Q: What is the target, and where is its binding site?

A: It is a bacterial methylated-DNA--protein-cysteine methyltransferase, a DNA repair protein. The site spans loops and neighboring helices, mixing charged residues with a nonpolar patch.

Q: The target sequence is MYNARKEVFTMKYTTPFGPIWLAASDKGITEVAFEPLPESENNVLLQQASRQLSEYFAGTRRHFELPLDYQGTAFQEAAWQGLLTIPYGTTWNYQELATAIGRPKAIRAVGQANRRNPLAILIPCHRVIGKNGKMTGYGGPSEAGLRFKEQLLALERQSRQSS

The starting minibinder, the initial reference, is SFAALLIAMTKNELVRMVDSEFDRRLQELVAQLPSASGEGRMELIKQIVQLKGEQTREIRRLLKERAAALAEAGIEPGDDQ

In silico complex, binder last:
Amino acid sequence: MYNARKEVFTMKYTTPFGPIWLAASDKGITEVAFEPLPESENNVLLQQASRQLSEYFAGTRRHFELPLDYQGTAFQEAAWQGLLTIPYGTTWNYQELATAIGRPKAIRAVGQANRRNPLAILIPCHRVIGKNGKMTGYGGPSEAGLRFKEQLLALERQSRQSS
Amino acid sequence: SFAALLIAMTKNELVRMVDSEFDRRLQELVAQLPSASGEGRMELIKQIVQLKGEQTREIRRLLKERAAALAEAGIEPGDDQ
């Protein structure tokens, strides 16, 4: 009964808005979590991610140069790729995201894919808001997750105005 | 030569060069978003998506050309170069 698991590396990263936990494989970053991940060794990819996150929160980095190793349904991956096209410091609504990925009728499905984003911050789900301007529910503690998204948007908007 | 230039750069340096060129064009589109609505805004969003696709294709093209230039020169490609 042999079943080799993919080696996983983890680290904690403290943002100005609270701690996050990162996971990586040898291929790329696999998870950004808002609760502790099992302890494991750091690796070079996580060290790169930590440096780039520090630059991002300092307002000097606007896009990440990191390999991302996420897995989902074909539709989920299309939605997450669509999120990556939303420019820093801007927001799109769910209808705009659905249209951008060639699925203009799939607004609810894009919203569900956005909530299941495995790589918060790195895949910018915080850049999508409801058509009425409301940010939609975060799956965990709803007020803390919503506040975190608002803080990311505020950071990005202030950084755009300062540069 | 162009081949010599490609060999002299790491993969990351090449990607950053392309990203920098495309970022200038991206910012021109982004500057129009705050004042855009309706069909005009959707047209800008489509242009941003197209630009990101062009960027990806250009990176892929240049990395392929770099790999060919290294092979022609008898140089082993490095993962981090």

How do they meet?

A: All structures here are modeled, so every binding effect is a prediction, not a measurement. The binder uses its second and third helices. Its V30, I45 and I48 cover the target's P87 and W92, while its R16 and R41 form salt bridges with the target's E65 and E96.

Q: Is a design with D to T at position 19, V to I at 30 and M to H at 42 an improvement over the reference?

A: No, it is a predicted step backward. Binder T19 avoids the aspartate's like-charge encounter with target E65, and I30 still meets target P87. But H42 gives up methionine's contacts with target E96 and T99. That loss may outweigh the relief, though no replacement is isolated.

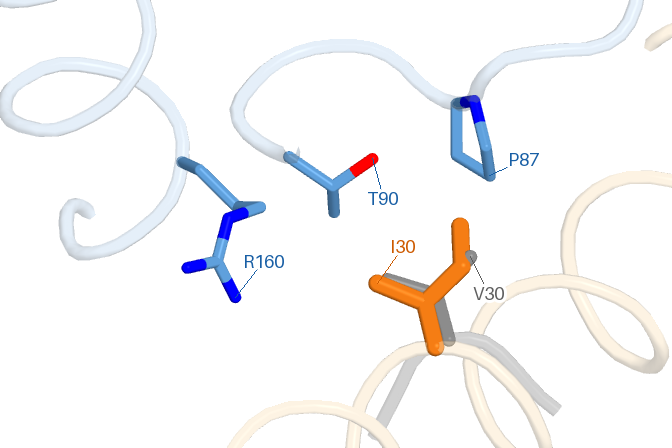
V to I at binder position 30 near target P87, T90 and R160, with the old side chain gray, the new one orange and target residues blue. Here and below, any dashes link polar atoms that lie close in one sampled model; only those that persist from model to model count as bonds in the text.

Q: Give me a call on K to A at position 52, I to R at 59 and E to S at 76: keep, cut or indifferent?

A: Keep; predicted binding improves, and this becomes the reference. Binder K52 rests against target T85, which alanine only grazes. Positions 59 and 76 make no lasting contact before or after, so the contacts leave the gain unexplained.

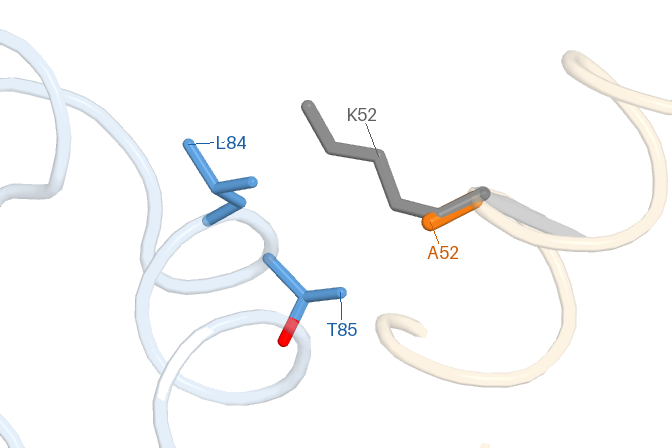
K to A at binder position 52, with target L84 and T85.

Q: Suppose V to Y at position 15, I to R at 45 and R to H at 59 are introduced. What happens to binding?

A: It is predicted to weaken sharply, with no reliable placement of the binder. Of the three, only binder I45 holds the target in the reference, at W92 and E96. Arginine could in principle pair with that glutamate, but probably makes a poor cover for the tryptophan.

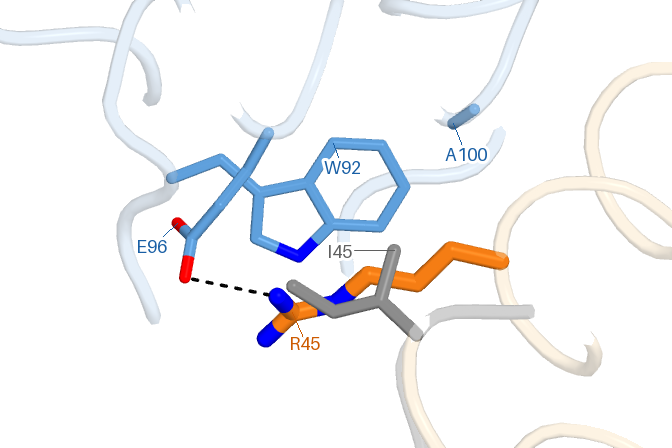
I to R at binder position 45, with target W92, E96 and A100.

Q: True or false: L to M at position 33 with I to M at 45 outperforms the reference.

A: False, it is expected to underperform badly, and its docking is uncertain. Binder L33 normally lies against target T90, and I45 against W92 and E96. Methionine is also nonpolar, but flexible and unbranched, so shape may matter at one or both positions.

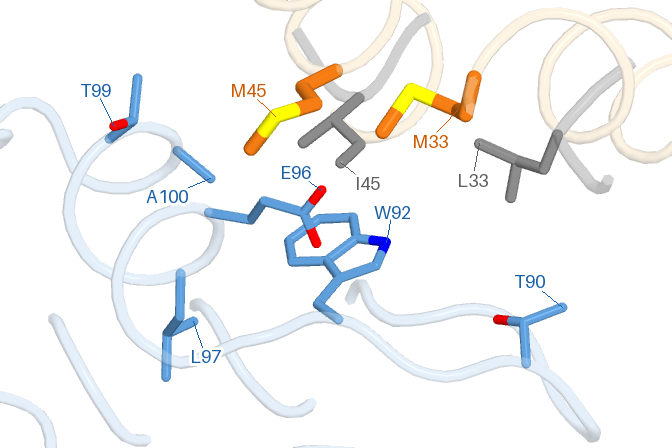
I to M at binder position 45 and L to M at 33, with target T90, W92, E96, L97, T99 and A100.

Q: Is V to I at position 15 with I to F at 45 an improvement?

A: No, it is a large predicted step backward, without a trustworthy binding mode. Binder V15 has no regular contact to lose, so suspicion falls on position 45, where a flat ring may not fit isoleucine's space beside target W92.

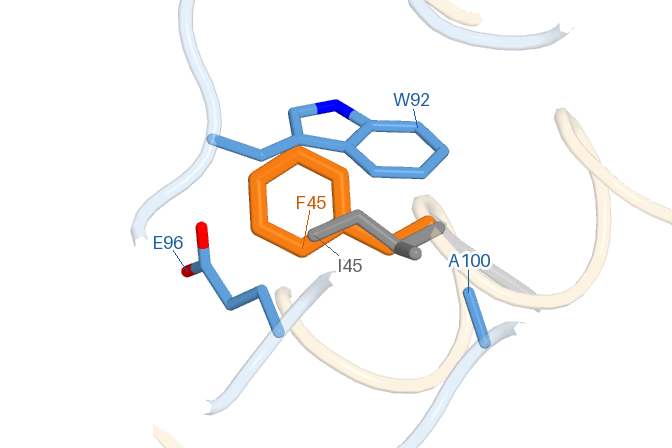
I to F at binder position 45, overlaid on the earlier design's pose, with target W92, E96 and A100.

Q: Your call on Q to W at position 27 with A to K at 52?

A: Cut; modeled binding worsens. Binder W27 leans on target R160 but loses glutamine's hydrogen bond to it. K52 regains its contact with target T85, and binder R16 gains a salt bridge to target E65, yet these do not compensate. Either replacement could be responsible.

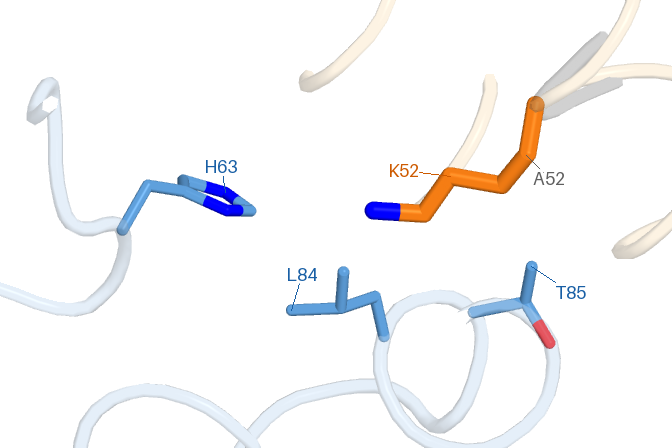
A to K at binder position 52, with target H63, L84 and T85.

Q: What would K to R at position 11, L to K at 33 and M to A at 42 do?

A: They would likely improve binding, and this design becomes the reference. Binder R11 forms a salt bridge with target E65 that lysine does not. K33 trades leucine's contact with target T90 for a salt bridge to E96 and a hydrogen bond to the T91 backbone, which binder R41 relinquishes. A42 keeps only a faint touch on target T99.

The binder also shifts: its D23 pairs with target R62, its I45 reaches T99, and its D19 escapes E65. Better charge matching plausibly helps, though the three replacements share the credit.

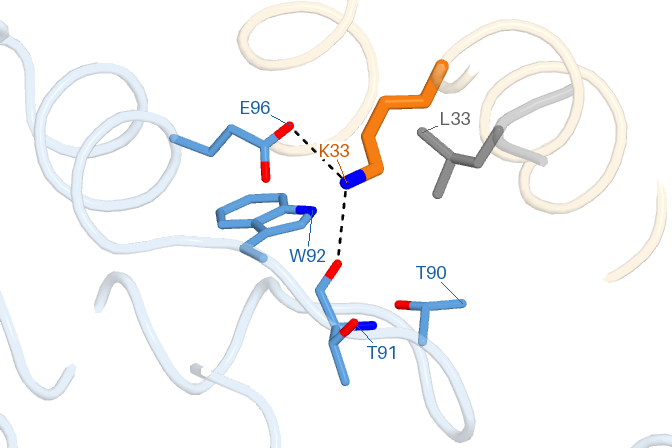
L to K at binder position 33, with target T90, T91, W92 and E96.

Q: True or false: N to D at position 12, I to A at 45 and R to E at 59 together beat the reference.

A: False, they are predicted to fall far short, leaving the placement unresolved. Alanine is probably too small to replace binder I45 against target W92, E96, T99 and A100. Binder R59 now bridges to target E65, which glutamate would repel, and D12 could put another acid near target E55.

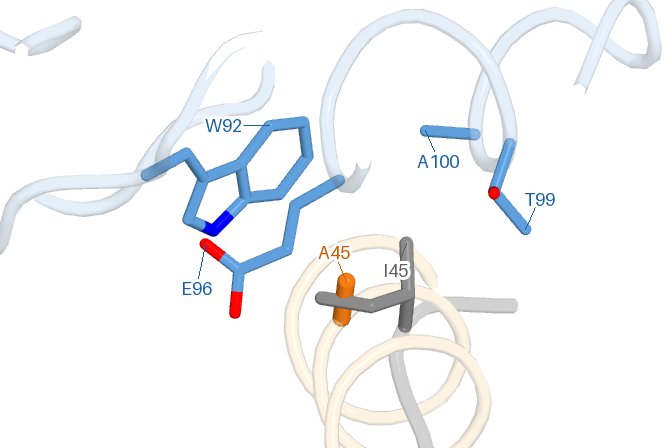
I to A at binder position 45, with target W92, E96, T99 and A100.

Q: Do R to K at position 11, D to Q at 19 and Q to L at 55 make an improvement?

A: No, the prediction is much worse. Binder K11 loses the salt bridge to target E65 despite keeping the charge, perhaps lacking arginine's reach. Target H63 loses out twice: Q19 only skims it, and L55 cannot make glutamine's hydrogen bond.

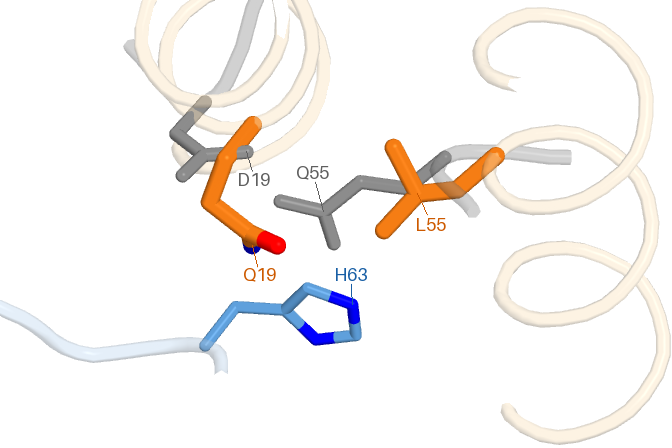
D to Q at binder position 19 and Q to L at 55, with target H63.

Q: Keep, cut or indifferent on R to K at position 59 with L to E at 63?

A: Cut; predicted binding worsens. Binder K59 preserves the salt bridge to target E65 but leaves target H63. Binder E63 puts a negative charge beside E65, which leucine merely brushes, and repulsion is a plausible cost. Binder D23 also loses target R62, and V30 slips off P87 and T90.

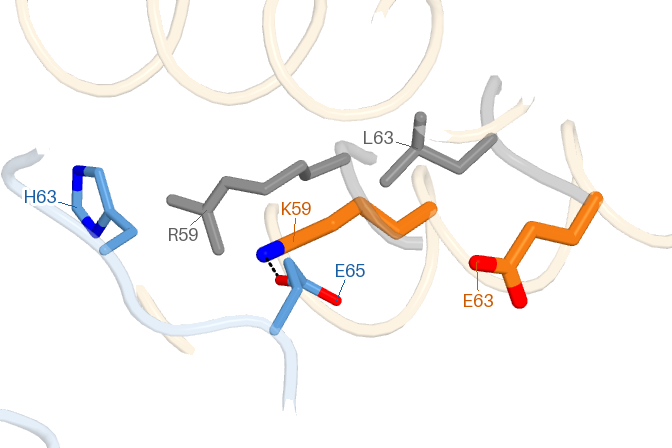
R to K at binder position 59 and L to E at 63, with target H63 and E65.

Q: Suppose the design has Q to D at position 27, I to W at 48 and V to Q at 49. What happens?

A: Binding would probably weaken a great deal. Binder D27 gains salt bridges to target R62 and R160, W48 still covers P87 and W92, and Q49 adds a hydrogen bond to the A100 backbone. However, binder K33 loses both T91 and E96, although R41 recovers the T91 bond. The larger side chains may unsettle that end of the interface.

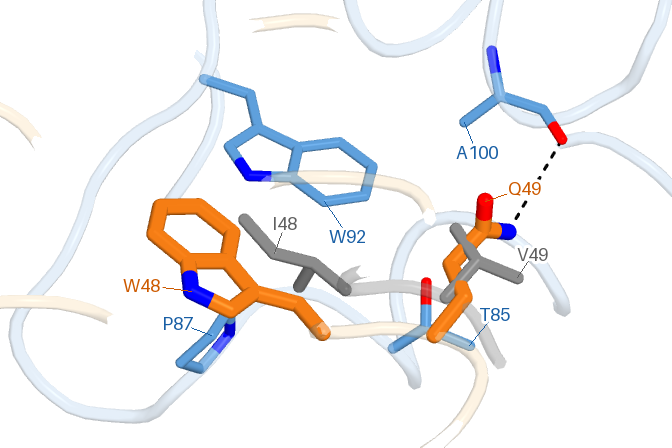
V to Q at binder position 49 and I to W at 48, with target T85, P87, W92 and A100.

Q: True or false: L to F at position 26 with V to K at 30 outperforms the reference.

A: False, it is predicted to do far worse, with no dependable pose. Binder V30 sits against target P87 and T90, with L26 at the edge of P87. A charge or a larger ring may fit poorly around that nonpolar proline.

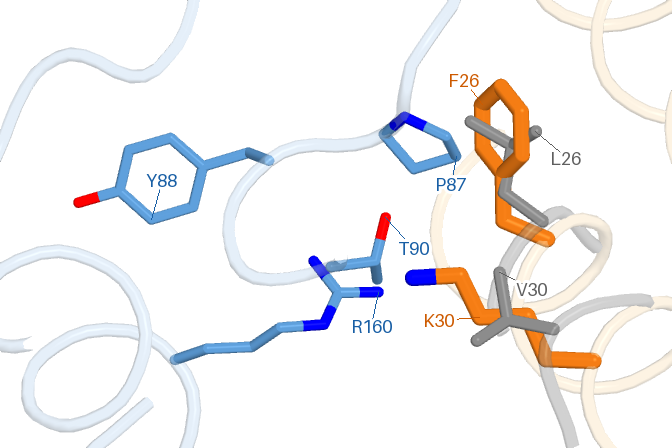
V to K at binder position 30 and L to F at 26, overlaid on the earlier design's pose, with target P87, Y88, T90 and R160.

Q: Is V to Y at position 15, I to W at 45 and D to H at 80 an improvement?

A: No, it is a major predicted setback, and the docking is unclear. Binder V15 only grazes target E65, and D80 stays off the interface. Tryptophan may overfill the space of binder I45 beside target W92. Arginine, methionine, phenylalanine and alanine accompany similar losses there, suggesting a need for isoleucine's shape, though none appears alone.

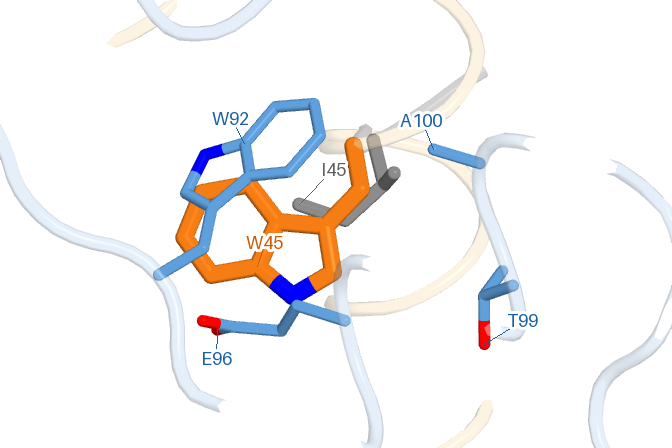
I to W at binder position 45, overlaid on the earlier design's pose, with target W92, E96, T99 and A100.

Q: What is the call on A to I at position 52, Q to R at 55 and D to M at 79?

A: Cut; predicted binding worsens greatly, and no convincing complex emerges. Branched isoleucine may crowd target T85 where binder A52 fits, and arginine may disrupt binder Q55's hydrogen bond to target H63. Binder D79 has only a marginal contact to lose, with target R51.

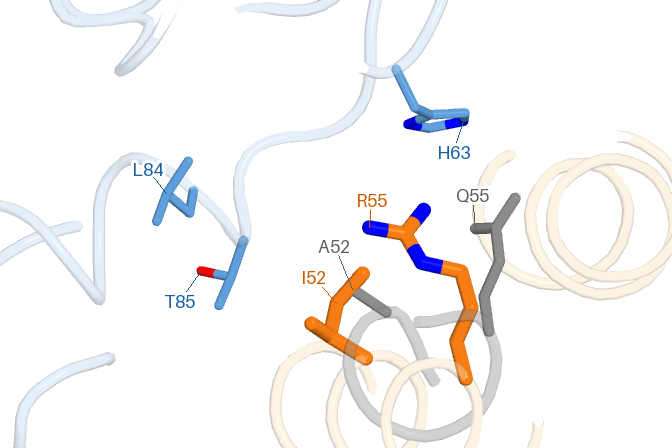
Q to R at binder position 55 and A to I at 52, with target H63, L84 and T85.

Q: What would N to L at position 12, R to E at 25 and A to M at 52 do?

A: Probably little at all, so the reference stays. Binder M52 reaches target P87 as well as T85, showing that a longer side chain can fit. L12 drops asparagine's faint contacts with target E55 and R61, and position 25 remains out of contact.

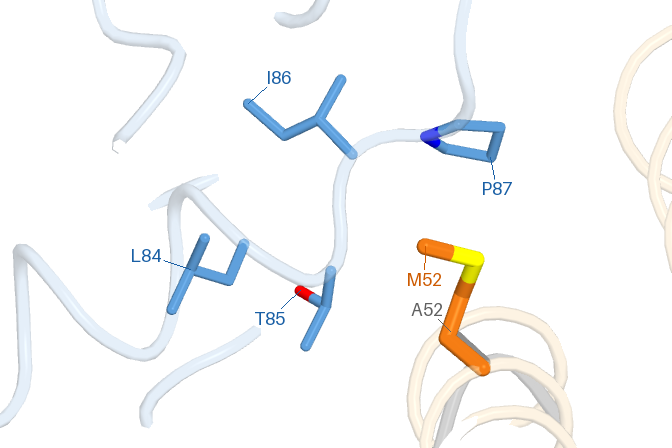
A to M at binder position 52, with target L84, T85, I86 and P87.

Q: True or false: N to L at position 12 with V to H at 15 outperforms the reference.

A: True, it is predicted to, and both replacements stay. Binder H15 hydrogen-bonds to target E65, which valine's side chain cannot do. L12 now nestles against target E55, T60 and R61, and binder R16 bonds to the T60 backbone. These gains appear to outweigh the lost links from binder Q55 to target H63 and R59 to E65. L12 makes no such contacts in the previous design, so its fit may depend on H15.

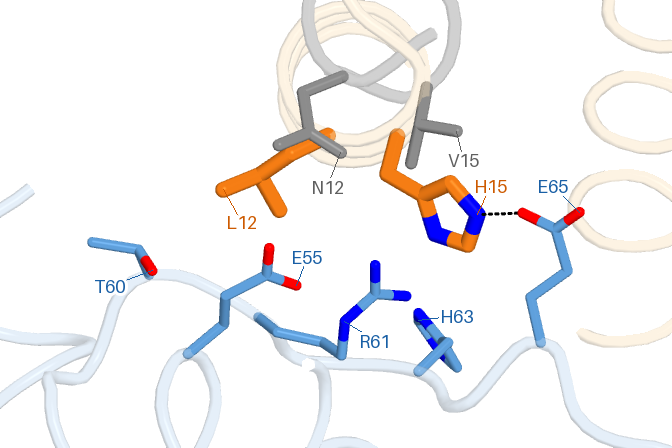
N to L at binder position 12 and V to H at 15, with target E55, T60, R61, H63 and E65.

Q: Which design is best overall?

A: That one, with a confidently modeled interface and much better predicted binding than the start. It carries R11, L12, H15, K33, A42, A52, R59 and S76, giving this sequence: SFAALLIAMTRLELHRMVDSEFDRRLQELVAQKPSASGEGRAELIKQIVQLAGEQTRERRRLLKERAAALAEAGISPGDDQ

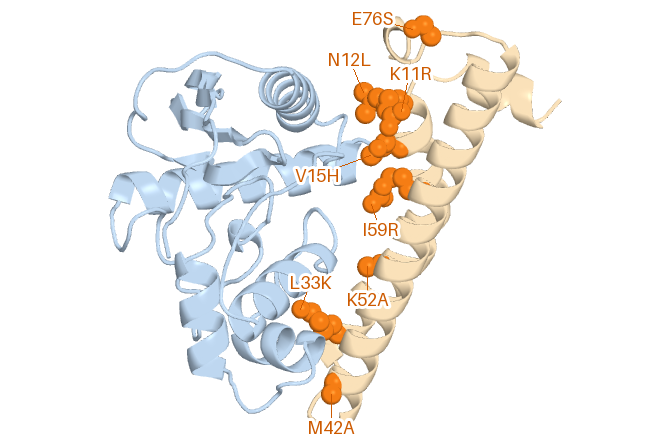
The final complex, target pale blue and binder pale orange, with side chains that differ from the start as orange spheres.

Q: What does this target want from a binder?

A: The predictions favor compact nonpolar side chains over the target's P87, W92 and their neighbors: binder L26, V30, I48, V49 and especially I45. Around that patch they favor complementary polar groups, with binder K33 and R41 at target E96, R11 and H15 at E65, and D19 and D23 at H63 and R62. Binder L12 and R16 extend the interface to target T60.

They disfavor replacing binder I45, putting charge or bulk around position 30, and adding acids near target E65. Since these replacements come in groups, each single-position preference remains an inference.